# Fitting an antibody to a mixed surface on Omp10

This site on Omp10, an outer membrane lipoprotein from Rhizobiaceae, mixes two kinds of chemistry. Its strands and loops present hydrophobic side chains next to polar and charged ones, so a binder has to cover the former without paying too much to strip water from the latter.

The target sequence is: MKIKTSILLLATAAALSACQSSPGPRPLPTIASAPTVDGTWSDPNGLISTFSAGKFDTRTTDGSNAILASGTYVTQPNGVVEISLFSNLKKTTSRVNCRLAGTSQLNCTADSGTQFSLARRG

The starting binder, an antibody Fv, is: VH: QITLKESGPTLVKPTQTLTLTCTFSGFGLSTSSVRYSWIRQPPGKALEWLASINWNDNKYNNPSLKSRLTVTKDTSKNQVVLTMTNMDPVDTATYYCARVTKDWVISSNFMIWGQGTLVTVSS VL: DIQMTQSPSSLSTSVGDRVTITCRASQDIDNHLAWYQQKPGKAPKLLIYAASIRQSGVASRFSGSGSGTDFTFTISSLQPEDVATYFCQQSDSYPWTFGQGTKLEIK

Modelled complex:
């Protein structure tokens, strides 16, 4: 239940005469930026990758939080995210190219040609 | 999370054809690195891989079972189907489906299993 | 076909003991080996994949090591709830094959 009145509050109801004006400064519209890869992502096996400030890592989720891979990424003007990574387990480097699909999925192709997707977690 | 559930008959007569369905859910279902596999375990015995189907419909059957196995997939229904012909009492087992991915960081296969369904073959 | 030879086939030991189970592949499988725990009437539970990577939620007393043909699974301090059968599995080549299992019991 709710009322106002007018004098009811004058209200305020005044609504009609006064409250249609913008009494305070109207915030500038926020221009939403294109979504970025930055944040945390899970792969189909549940491993977590974190992208931040051009650097990324992938860590175990078994409580040890050990780094399984680390590296760098650059987002190209055409939207392709180029990832260069070093695997601590295999002691090798590889490259992966990804593209956002919407805001929550990252579609990737490894330099071996293997395709996979990551899901955003945050 | 990814989950898988096997469904189908629990009792089959010798010579009949078994059809099992695996229904799966979770993220990443359309990735090109994903496979679906069927594995069985006779009571008290070792696990045996039966068949796999890739994202591109390439199929692999255990050669010990040759043409008895057919695996198909319907991605619109999130289902993989195993058909096994000419069932015999020795085929009594728990049948599992599994989702297999190759981890892009580790480069090794990773399997998520369903709970399994016991299929008894007897007259 | 890649044969997986697992040993021992059974093991009876005490709570708190270190348990070691081995698995040997008939050819080089790199690190494409997994270890499973299976309790009666239950599906196999993945413990270790890629020879040495512990699955999320698996207790730290479980570990795996090895590459190539020789692999080791270890329970650092056996607990009562670890009574189960343990299997290795290779996923390097089709047909994927499993060890016959090690039945672990407590004295």
């Amino acid at each position: 239940m709710k009322i106002k009145t007018s004098i009811l509050l004058l209200a305020t109801a005044a609504a009609l005469s006064a409250c249609q004006s913008s009494p305070g400064p109207r915030p500038l519209p926020t221009i939403a930026s294109a979504p970025t890869v930055d944040g945390t992502w899970s792969d189909p096996n549940g491993l977590i990758s974190t992208f931040s400030a051009g650097k990324f890592d992938t860590r175990t989720t078994d409580g040890s939080n050990a780094i399984l891979a680390s590296g760098t990424y650059v987002t190209q003007p055409n939207g392709v995210v180029e990832i260069s990574l070093f695997s601590n387990l295999k002691k090798t480097t590889s490259r992966v190219n990804c593209r956002l699909a919407g805001t929550s999925q990252l579609n990737c192709t490894a330099d071996s040609g293997t395709q996979f997707s990551l899901a955003r977690r945050g | 999370q990814i989950t898988l559930k096997e469904s189908g008959p629990t009792l089959v007569k010798p010579t009949q054809t078994l059809t099992l369905t695996c229904t799966f859910s979770g993220f990443g279902l359309s990735t090109s690195s994903v496979r679906y596999s069927w594995i069985r375990q006779p009571p008290g015995k070792a696990l045996e891989w039966l068949a796999s189907i890739n994202w591109n419909d390439n199929k692999y059957n255990n050669p010990s079972l040759k043409s008895r196995l057919t695996v198909t997939k319907d991605t619109s229904k999130n289902q993989v189907v195993l058909t096994m012909t000419n069932m015999d009492p020795v085929d009594t087992a728990t049948y599992y489906c599994a989702r297999v991915t190759k981890d892009w960081v580790i480069s090794s296969n990773f399997m998520i299993w369903g709970q399994g369904t016991l299929v008894t073959v007897s007259s | 076909d890649i044969q997986m030879t697992q040993s021992p086939s059974s093991l009876s030991t005490s709570v708190g003991d270190r348990v070691t189970i081995t698995c040997r592949a008939s050819q080089d499988i790199d690190n494409h080996l997994a270890w499973y725990q299976q309790k009666p009437g239950k599906a196999p539970k993945l413990l270790i994949y890629a020879a040495s990577i512990r699955q999320s939620g698996v207790a730290s007393r479980f570990s795996g090591s090895g590459s190539g043909t020789d692999f080791t699974f270890t329970i650092s301090s056996l607990q009562p709830e670890d009574v189960a059968t343990y299997f290795c599995q290779q996923s390097d080549s089709y047909p994927w094959t499993f060890g016959q299992g090690t039945k672990l019991e407590i004295k």

Structures and effects on binding alike come from a prediction model, so they are plausible estimates and not measurements. Numbering is sequential along each chain. Binder residues are marked heavy or light, and unmarked residues belong to the target. Each design is compared with the parent sequence, meaning the best one so far.

## 1. Heavy W104L

Heavy W104, in CDR-H3, lies against target D43, L85, V96, F116 and L118. Carrying heavy W104L, the binder is predicted to bind worse than the parent sequence. No reliable pose emerges, but leucine is plausibly too small to span this patch.

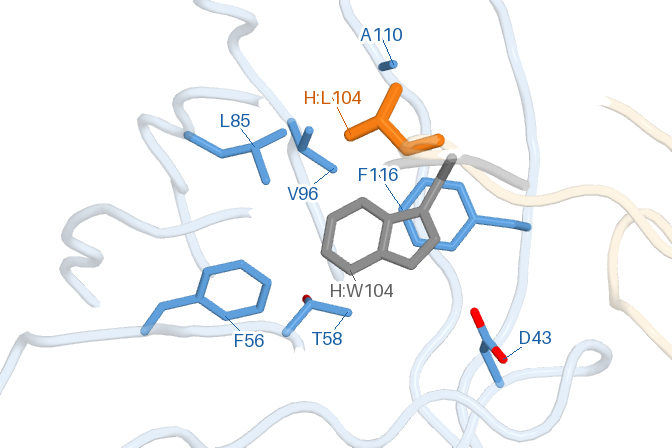
Heavy W104L, with the old side chain gray, the new one orange, and target residues including L85, V96 and F116 blue. Dashes in these pictures mark polar contacts in a single prediction; the discussion ignores those that don't recur across predictions.

## 2. Heavy S32M

Heavy S32, in CDR-H1, touches target Q115 and hydrogen-bonds to its backbone. Set against the parent sequence, heavy S32M is predicted to be equivalent, and it is not kept. Methionine retains the contact without the hydrogen bond, which suggests that this bond is replaceable.

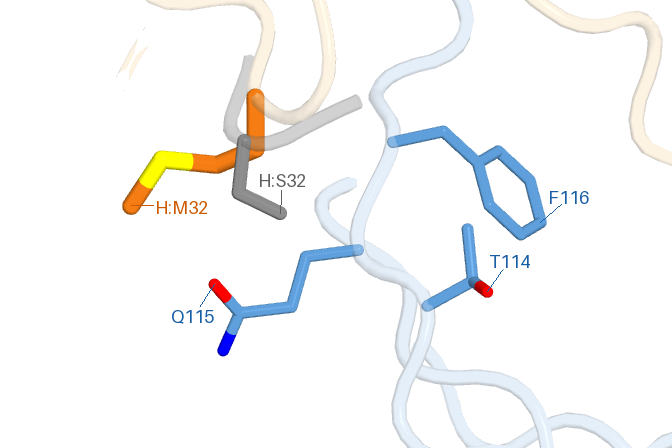
Heavy S32M beside target T114, Q115 and F116.

## 3. Light S52D and I53R

In CDR-L2, light S52 grazes target L89 and light I53 rests on it. With light S52D and I53R, predicted affinity falls. The pose is too uncertain to read. Placing charges beside a leucine may be costly, though neither substitution can be blamed individually.

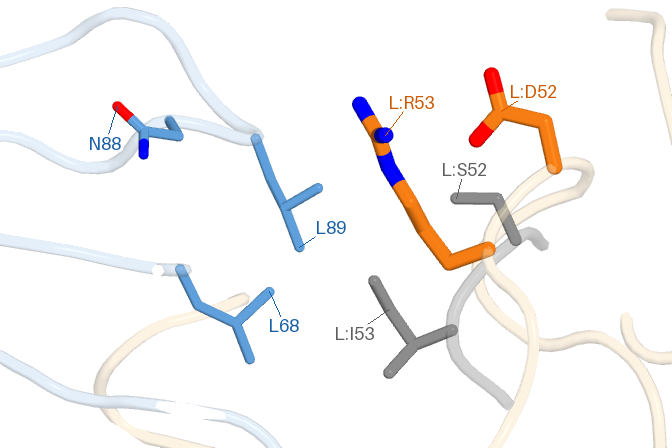
Light S52D and I53R near target L68, N88 and L89.

## 4. Light S56G

Light S56 only brushes target T61. Given light S56G, modelled binding stays level, and the parent sequence stands. Glycine makes the same faint contact, so the serine side chain probably adds little. A new hydrogen bond from heavy W104 to target D43 brings no evident net gain.

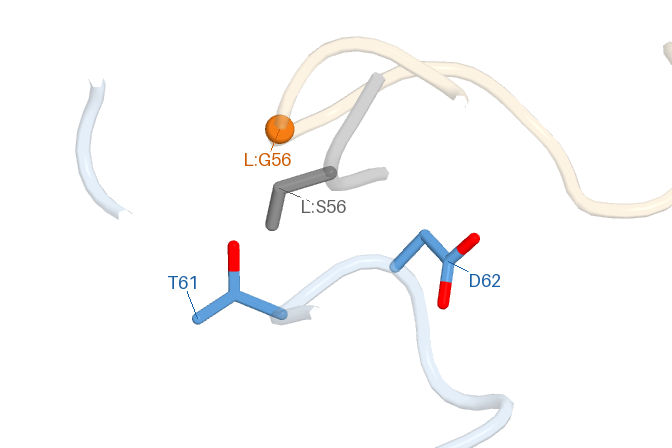
Light S56G beside target T61 and D62.

## 5. Heavy R99K

Heavy R99, at the base of CDR-H3, makes a marginal contact with target P44. The heavy R99K design underperforms the parent sequence in predicted binding. It yields no dependable pose, and so slight an original contact does not explain the loss.

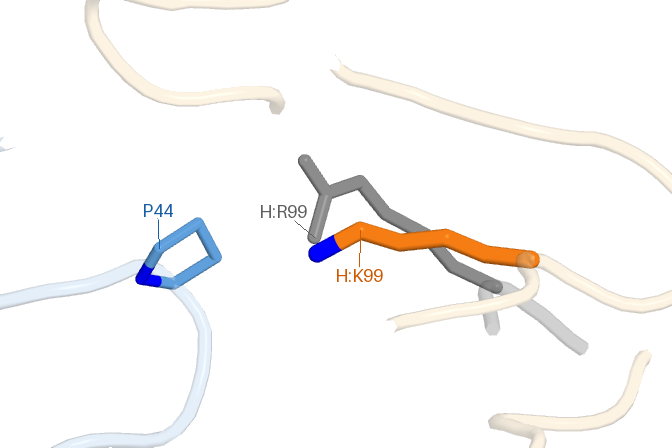
Heavy R99K near target P44.

## 6. Heavy D103I

Heavy D103 hydrogen-bonds to target N45 and sits close to target D43. Carrying heavy D103I, the binder is expected to bind better, and this design becomes the parent sequence.

Isoleucine lies against N45. Elsewhere, heavy L29 reaches target P44, while heavy V105 loses target L68 and heavy I106 loses target L47. The likely benefit is relief of repulsion between neighbouring carboxylates, which may be worth more than the hydrogen bond given up.

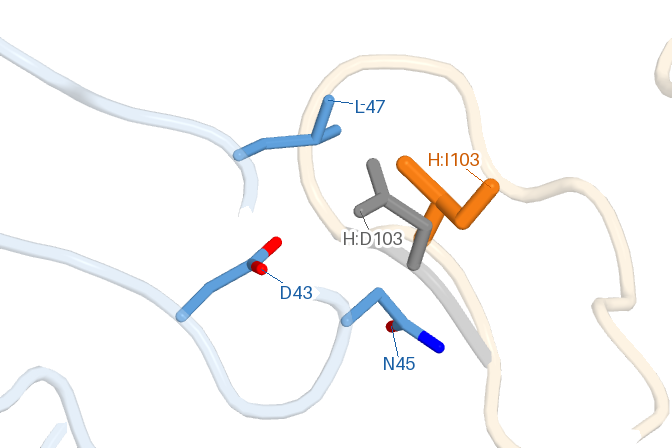
Heavy D103I beside target D43, N45 and L47.

## 7. Heavy F110I

Heavy F110, also in CDR-H3, rests on target N45. Compared with the parent sequence, heavy F110I gives stronger predicted binding and is carried forward.

Isoleucine still touches N45, heavy I103 now reaches target L47, and heavy W104 loses its contact with target D43. A smaller, branched side chain may let the loop settle more comfortably.

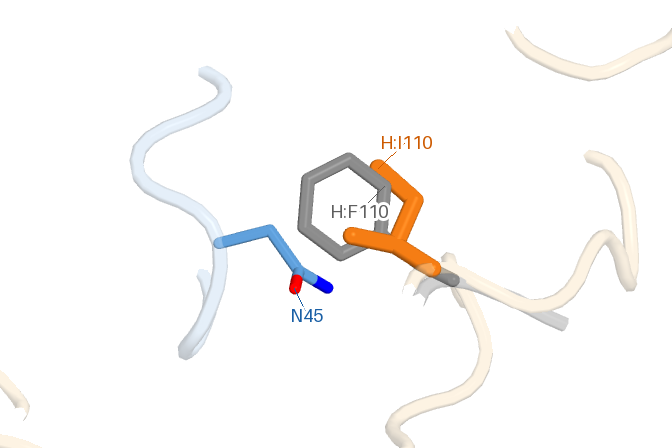
Heavy F110I beside target N45.

## 8. Heavy S30L and S32N

Heavy S30 contacts target F116, and heavy S32 now only skims target Q115 and F116. With heavy S30L and S32N, computed affinity stays where it was, and neither is kept. The leucine finds no stable contact, while the asparagine touches and hydrogen-bonds to Q115. A loss and a gain may cancel, or both may be unimportant.

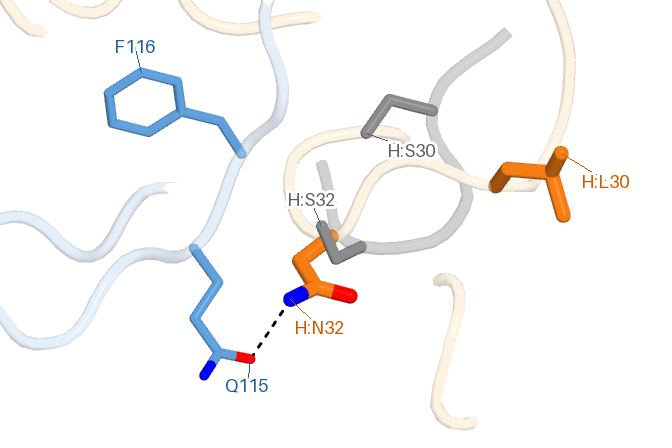
Heavy S30L and S32N near target Q115 and F116, with the old binder laid onto the new pose.

## 9. Light N31F and H32D

In CDR-L1, light N31 lies against target L89, and light H32 grazes target K90. Predicted binding rises given light N31F and H32D, and both enter the parent sequence.

Phenylalanine covers both L89 and K90, whereas aspartate makes no persistent target contact. An aromatic ring suits a leucine and the hydrocarbon stem of a lysine, and added negative charge near K90 could also help. Because the substitutions come together, the credit cannot be divided.

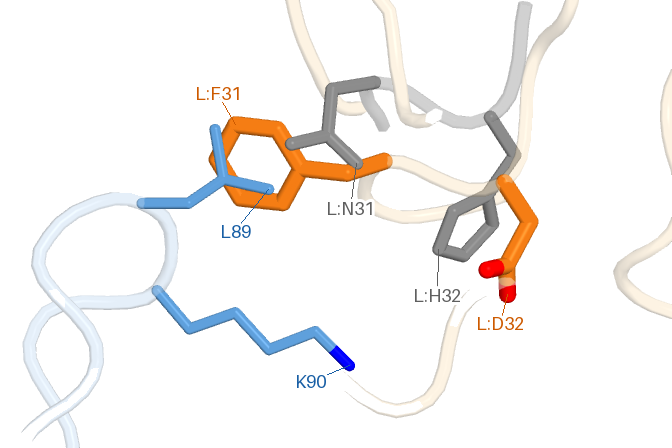
Light N31F and H32D beside target L89 and K90.

## 10. Heavy I110Y and light I53A

Heavy I110 contacts target N45, and light I53 now sits against target L68. In predicted binding, the combination of heavy I110Y and light I53A trails the parent sequence. Tyrosine still touches N45, but alanine gives up L68 and scarcely reaches target L89. Lost hydrophobic contact, the return of a bulky ring at heavy 110, or both could be responsible.

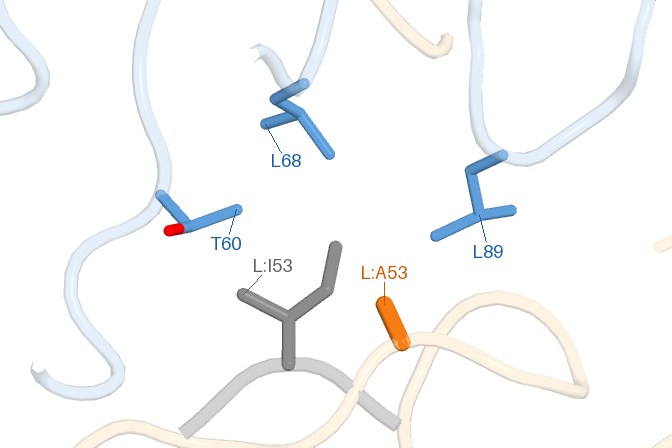
Light I53A near target T60, L68 and L89.

## 11. Heavy S33T

Heavy S33 hydrogen-bonds to the backbone of target Q115. Carrying heavy S33T, the binder is predicted to bind like the parent sequence, so serine stays. Threonine also has a hydroxyl and preserves the bond, and its extra methyl group appears to add little.

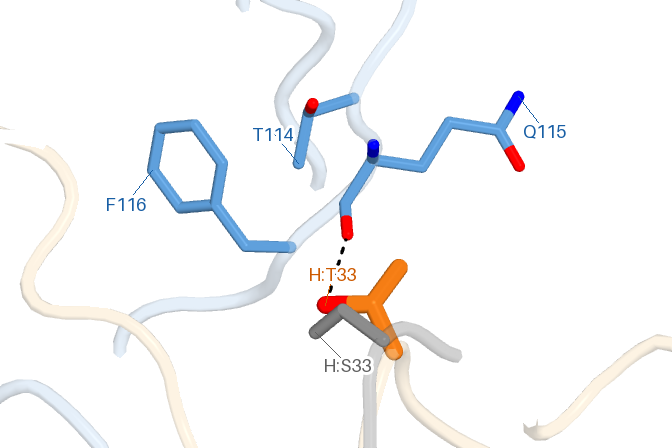
Heavy S33T beside target T114, Q115 and F116.

## 12. Heavy W104F

Heavy W104 now spans target D43, F56, L85, V96, F116 and L118. Relative to the parent sequence, heavy W104F gives weaker modelled binding.

Phenylalanine keeps L85, V96 and F116 and adds target A110, but loses D43, F56 and L118. The backbone hydrogen bond from heavy I106 to target K90 also disappears. Aromatic character alone seems insufficient without the reach of tryptophan's fused rings.

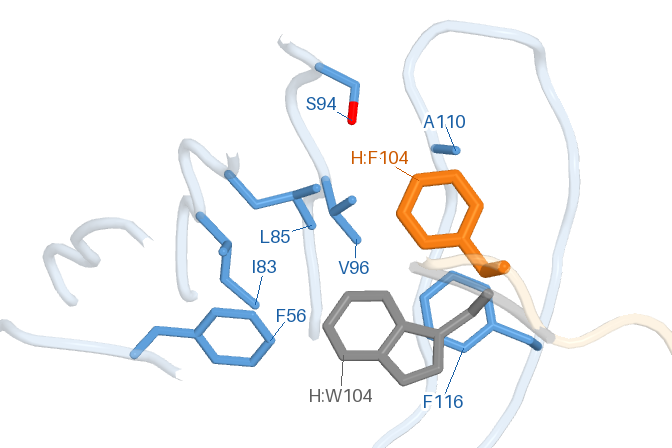
Heavy W104F among target residues including F56, L85, V96, A110 and F116.

## 13. Heavy S33I and light F31T

Heavy S33 bonds to the backbone of target Q115, and light F31 covers target L89 and K90. With heavy S33I and light F31T, expected affinity falls.

Isoleucine touches Q115 and target F116 but loses the hydrogen bond. Threonine keeps L89 and hydrogen-bonds to K90, which gains a salt bridge with light D32 and loses its bond to the heavy I106 backbone. The new contacts apparently fail to repay the lost ones, although either substitution could carry the cost.

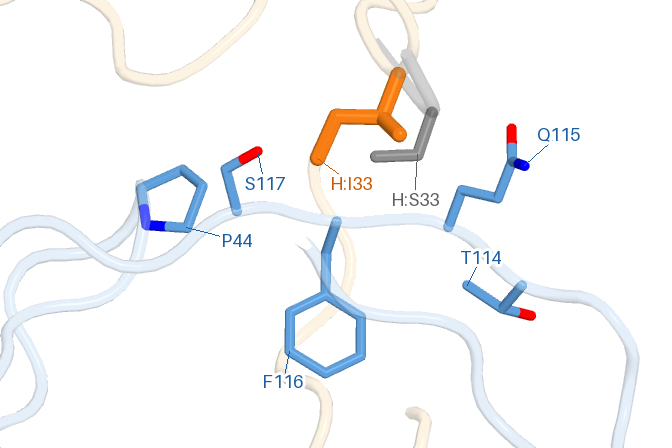
Heavy S33I near target residues including Q115 and F116.

## 14. Light S56R

Light S56 remains just within reach of target T61. Given light S56R, computed binding holds level, and the substitution is not kept. Arginine makes fuller contact with T61, but since glycine also changes little, this position probably lies on a tolerant rim of the interface.

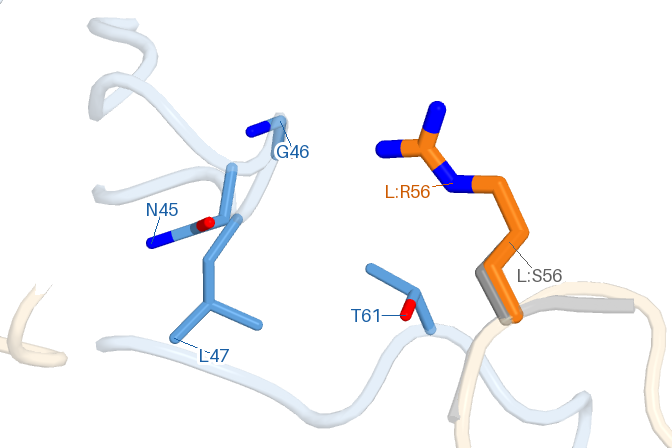
Light S56R near target N45, G46, L47 and T61.

## 15. Heavy S32N

In the current parent sequence, heavy S32 touches target Q115 and bonds to its backbone. Heavy S32N alone matches the parent sequence in predicted binding and is set aside. Like methionine, asparagine here keeps the contact and drops the bond, again suggesting a permissive position.

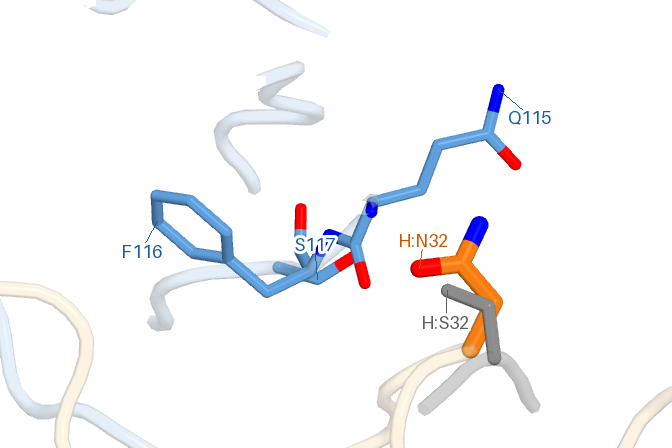
Heavy S32N beside target Q115, F116 and S117.

## 16. Heavy W104I and light S56L

Heavy W104 covers the hydrophobic patch on the strands, while light S56 brushes target T61. Carrying heavy W104I and light S56L, the binder is predicted to bind far worse than the parent sequence.

The pose shifts, putting the isoleucine against target A110, T114 and F116 and the leucine against target N45 and G46. Heavy S32, S33 and S107 gain contacts, but heavy V105 leaves target A69, and the hydrogen bonds from heavy T101 to N45 and heavy I106 to K90 break. Earlier designs point to the missing tryptophan as the likelier cause, though light S56L is not tested alone.

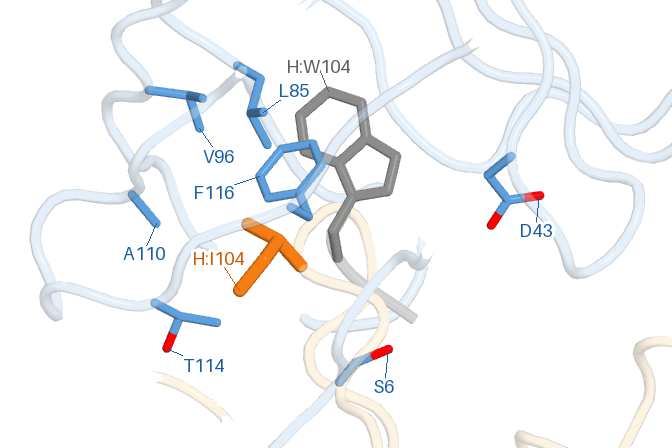
Heavy W104I among target residues including L85, V96, A110, T114 and F116.

## 17. Heavy I110K and light F31N

Heavy I110 rests on target N45, and light F31 on target L89 and K90. Against the parent sequence, heavy I110K with light F31N is predicted to bind more weakly.

Lysine touches N45 and hydrogen-bonds to its backbone. Asparagine keeps only L89, and the heavy I106 backbone bond to K90 is lost. Partly burying a charge and removing the ring are both plausible costs, and this design does not separate them.

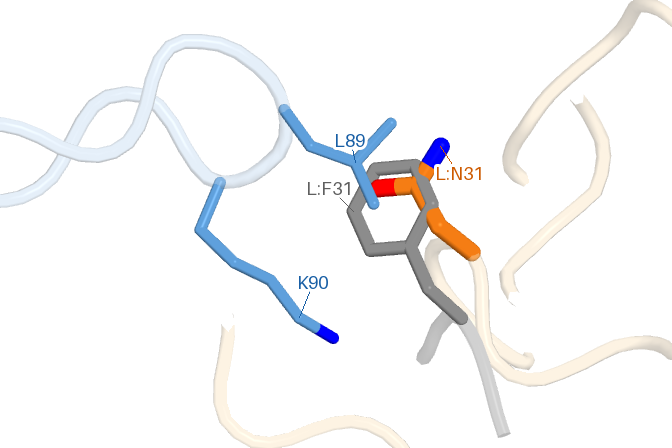
Light F31N beside target L89 and K90.

## What the target favors

The best sequence overall is design 9, which carries heavy D103I and F110I with light N31F and H32D. It is predicted to bind far better than the start, and its interface is modelled with confidence.

Its sequence is: VH: QITLKESGPTLVKPTQTLTLTCTFSGFGLSTSSVRYSWIRQPPGKALEWLASINWNDNKYNNPSLKSRLTVTKDTSKNQVVLTMTNMDPVDTATYYCARVTKIWVISSNIMIWGQGTLVTVSS VL: DIQMTQSPSSLSTSVGDRVTITCRASQDIDFDLAWYQQKPGKAPKLLIYAASIRQSGVASRFSGSGSGTDFTFTISSLQPEDVATYFCQQSDSYPWTFGQGTKLEIK

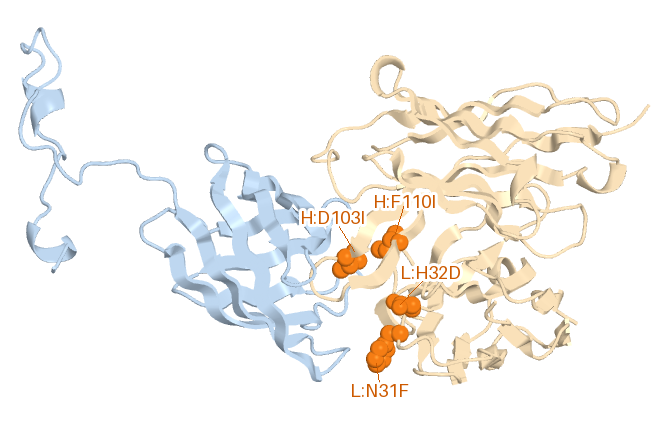
The final complex, with the target pale blue, the binder pale orange, and side chains that differ from the start as orange spheres.

The predictions favor an interface centered on CDR-H3, with tryptophan at heavy 104 spanning target F56, L85, V96, F116 and L118. Near target D43, N45 and L47, they favor isoleucine over aspartate at heavy 103 and over phenylalanine at heavy 110. In the light chain, they lean toward an aromatic residue at 31 against target L89 and K90, accompanied by light D32, and a sizeable hydrophobic residue at 53. These light-chain preferences rest on paired substitutions.

Polar contacts surround this core. A small hydroxyl-bearing side chain at heavy 33 maintains the bond to the target Q115 backbone. Heavy T101 hydrogen-bonds to target N45, and light D30 and R54 form salt bridges with target K90 and D62 respectively, though no design varies those residues. Heavy 32 and light 56 accept the single substitutions tried without predicted gain.

The predictions argue against shrinking heavy W104, placing an acid beside target D43, or exchanging heavy R99 for lysine. More tentatively, they disfavor charges at light 52 and 53, and tyrosine or lysine at heavy 110.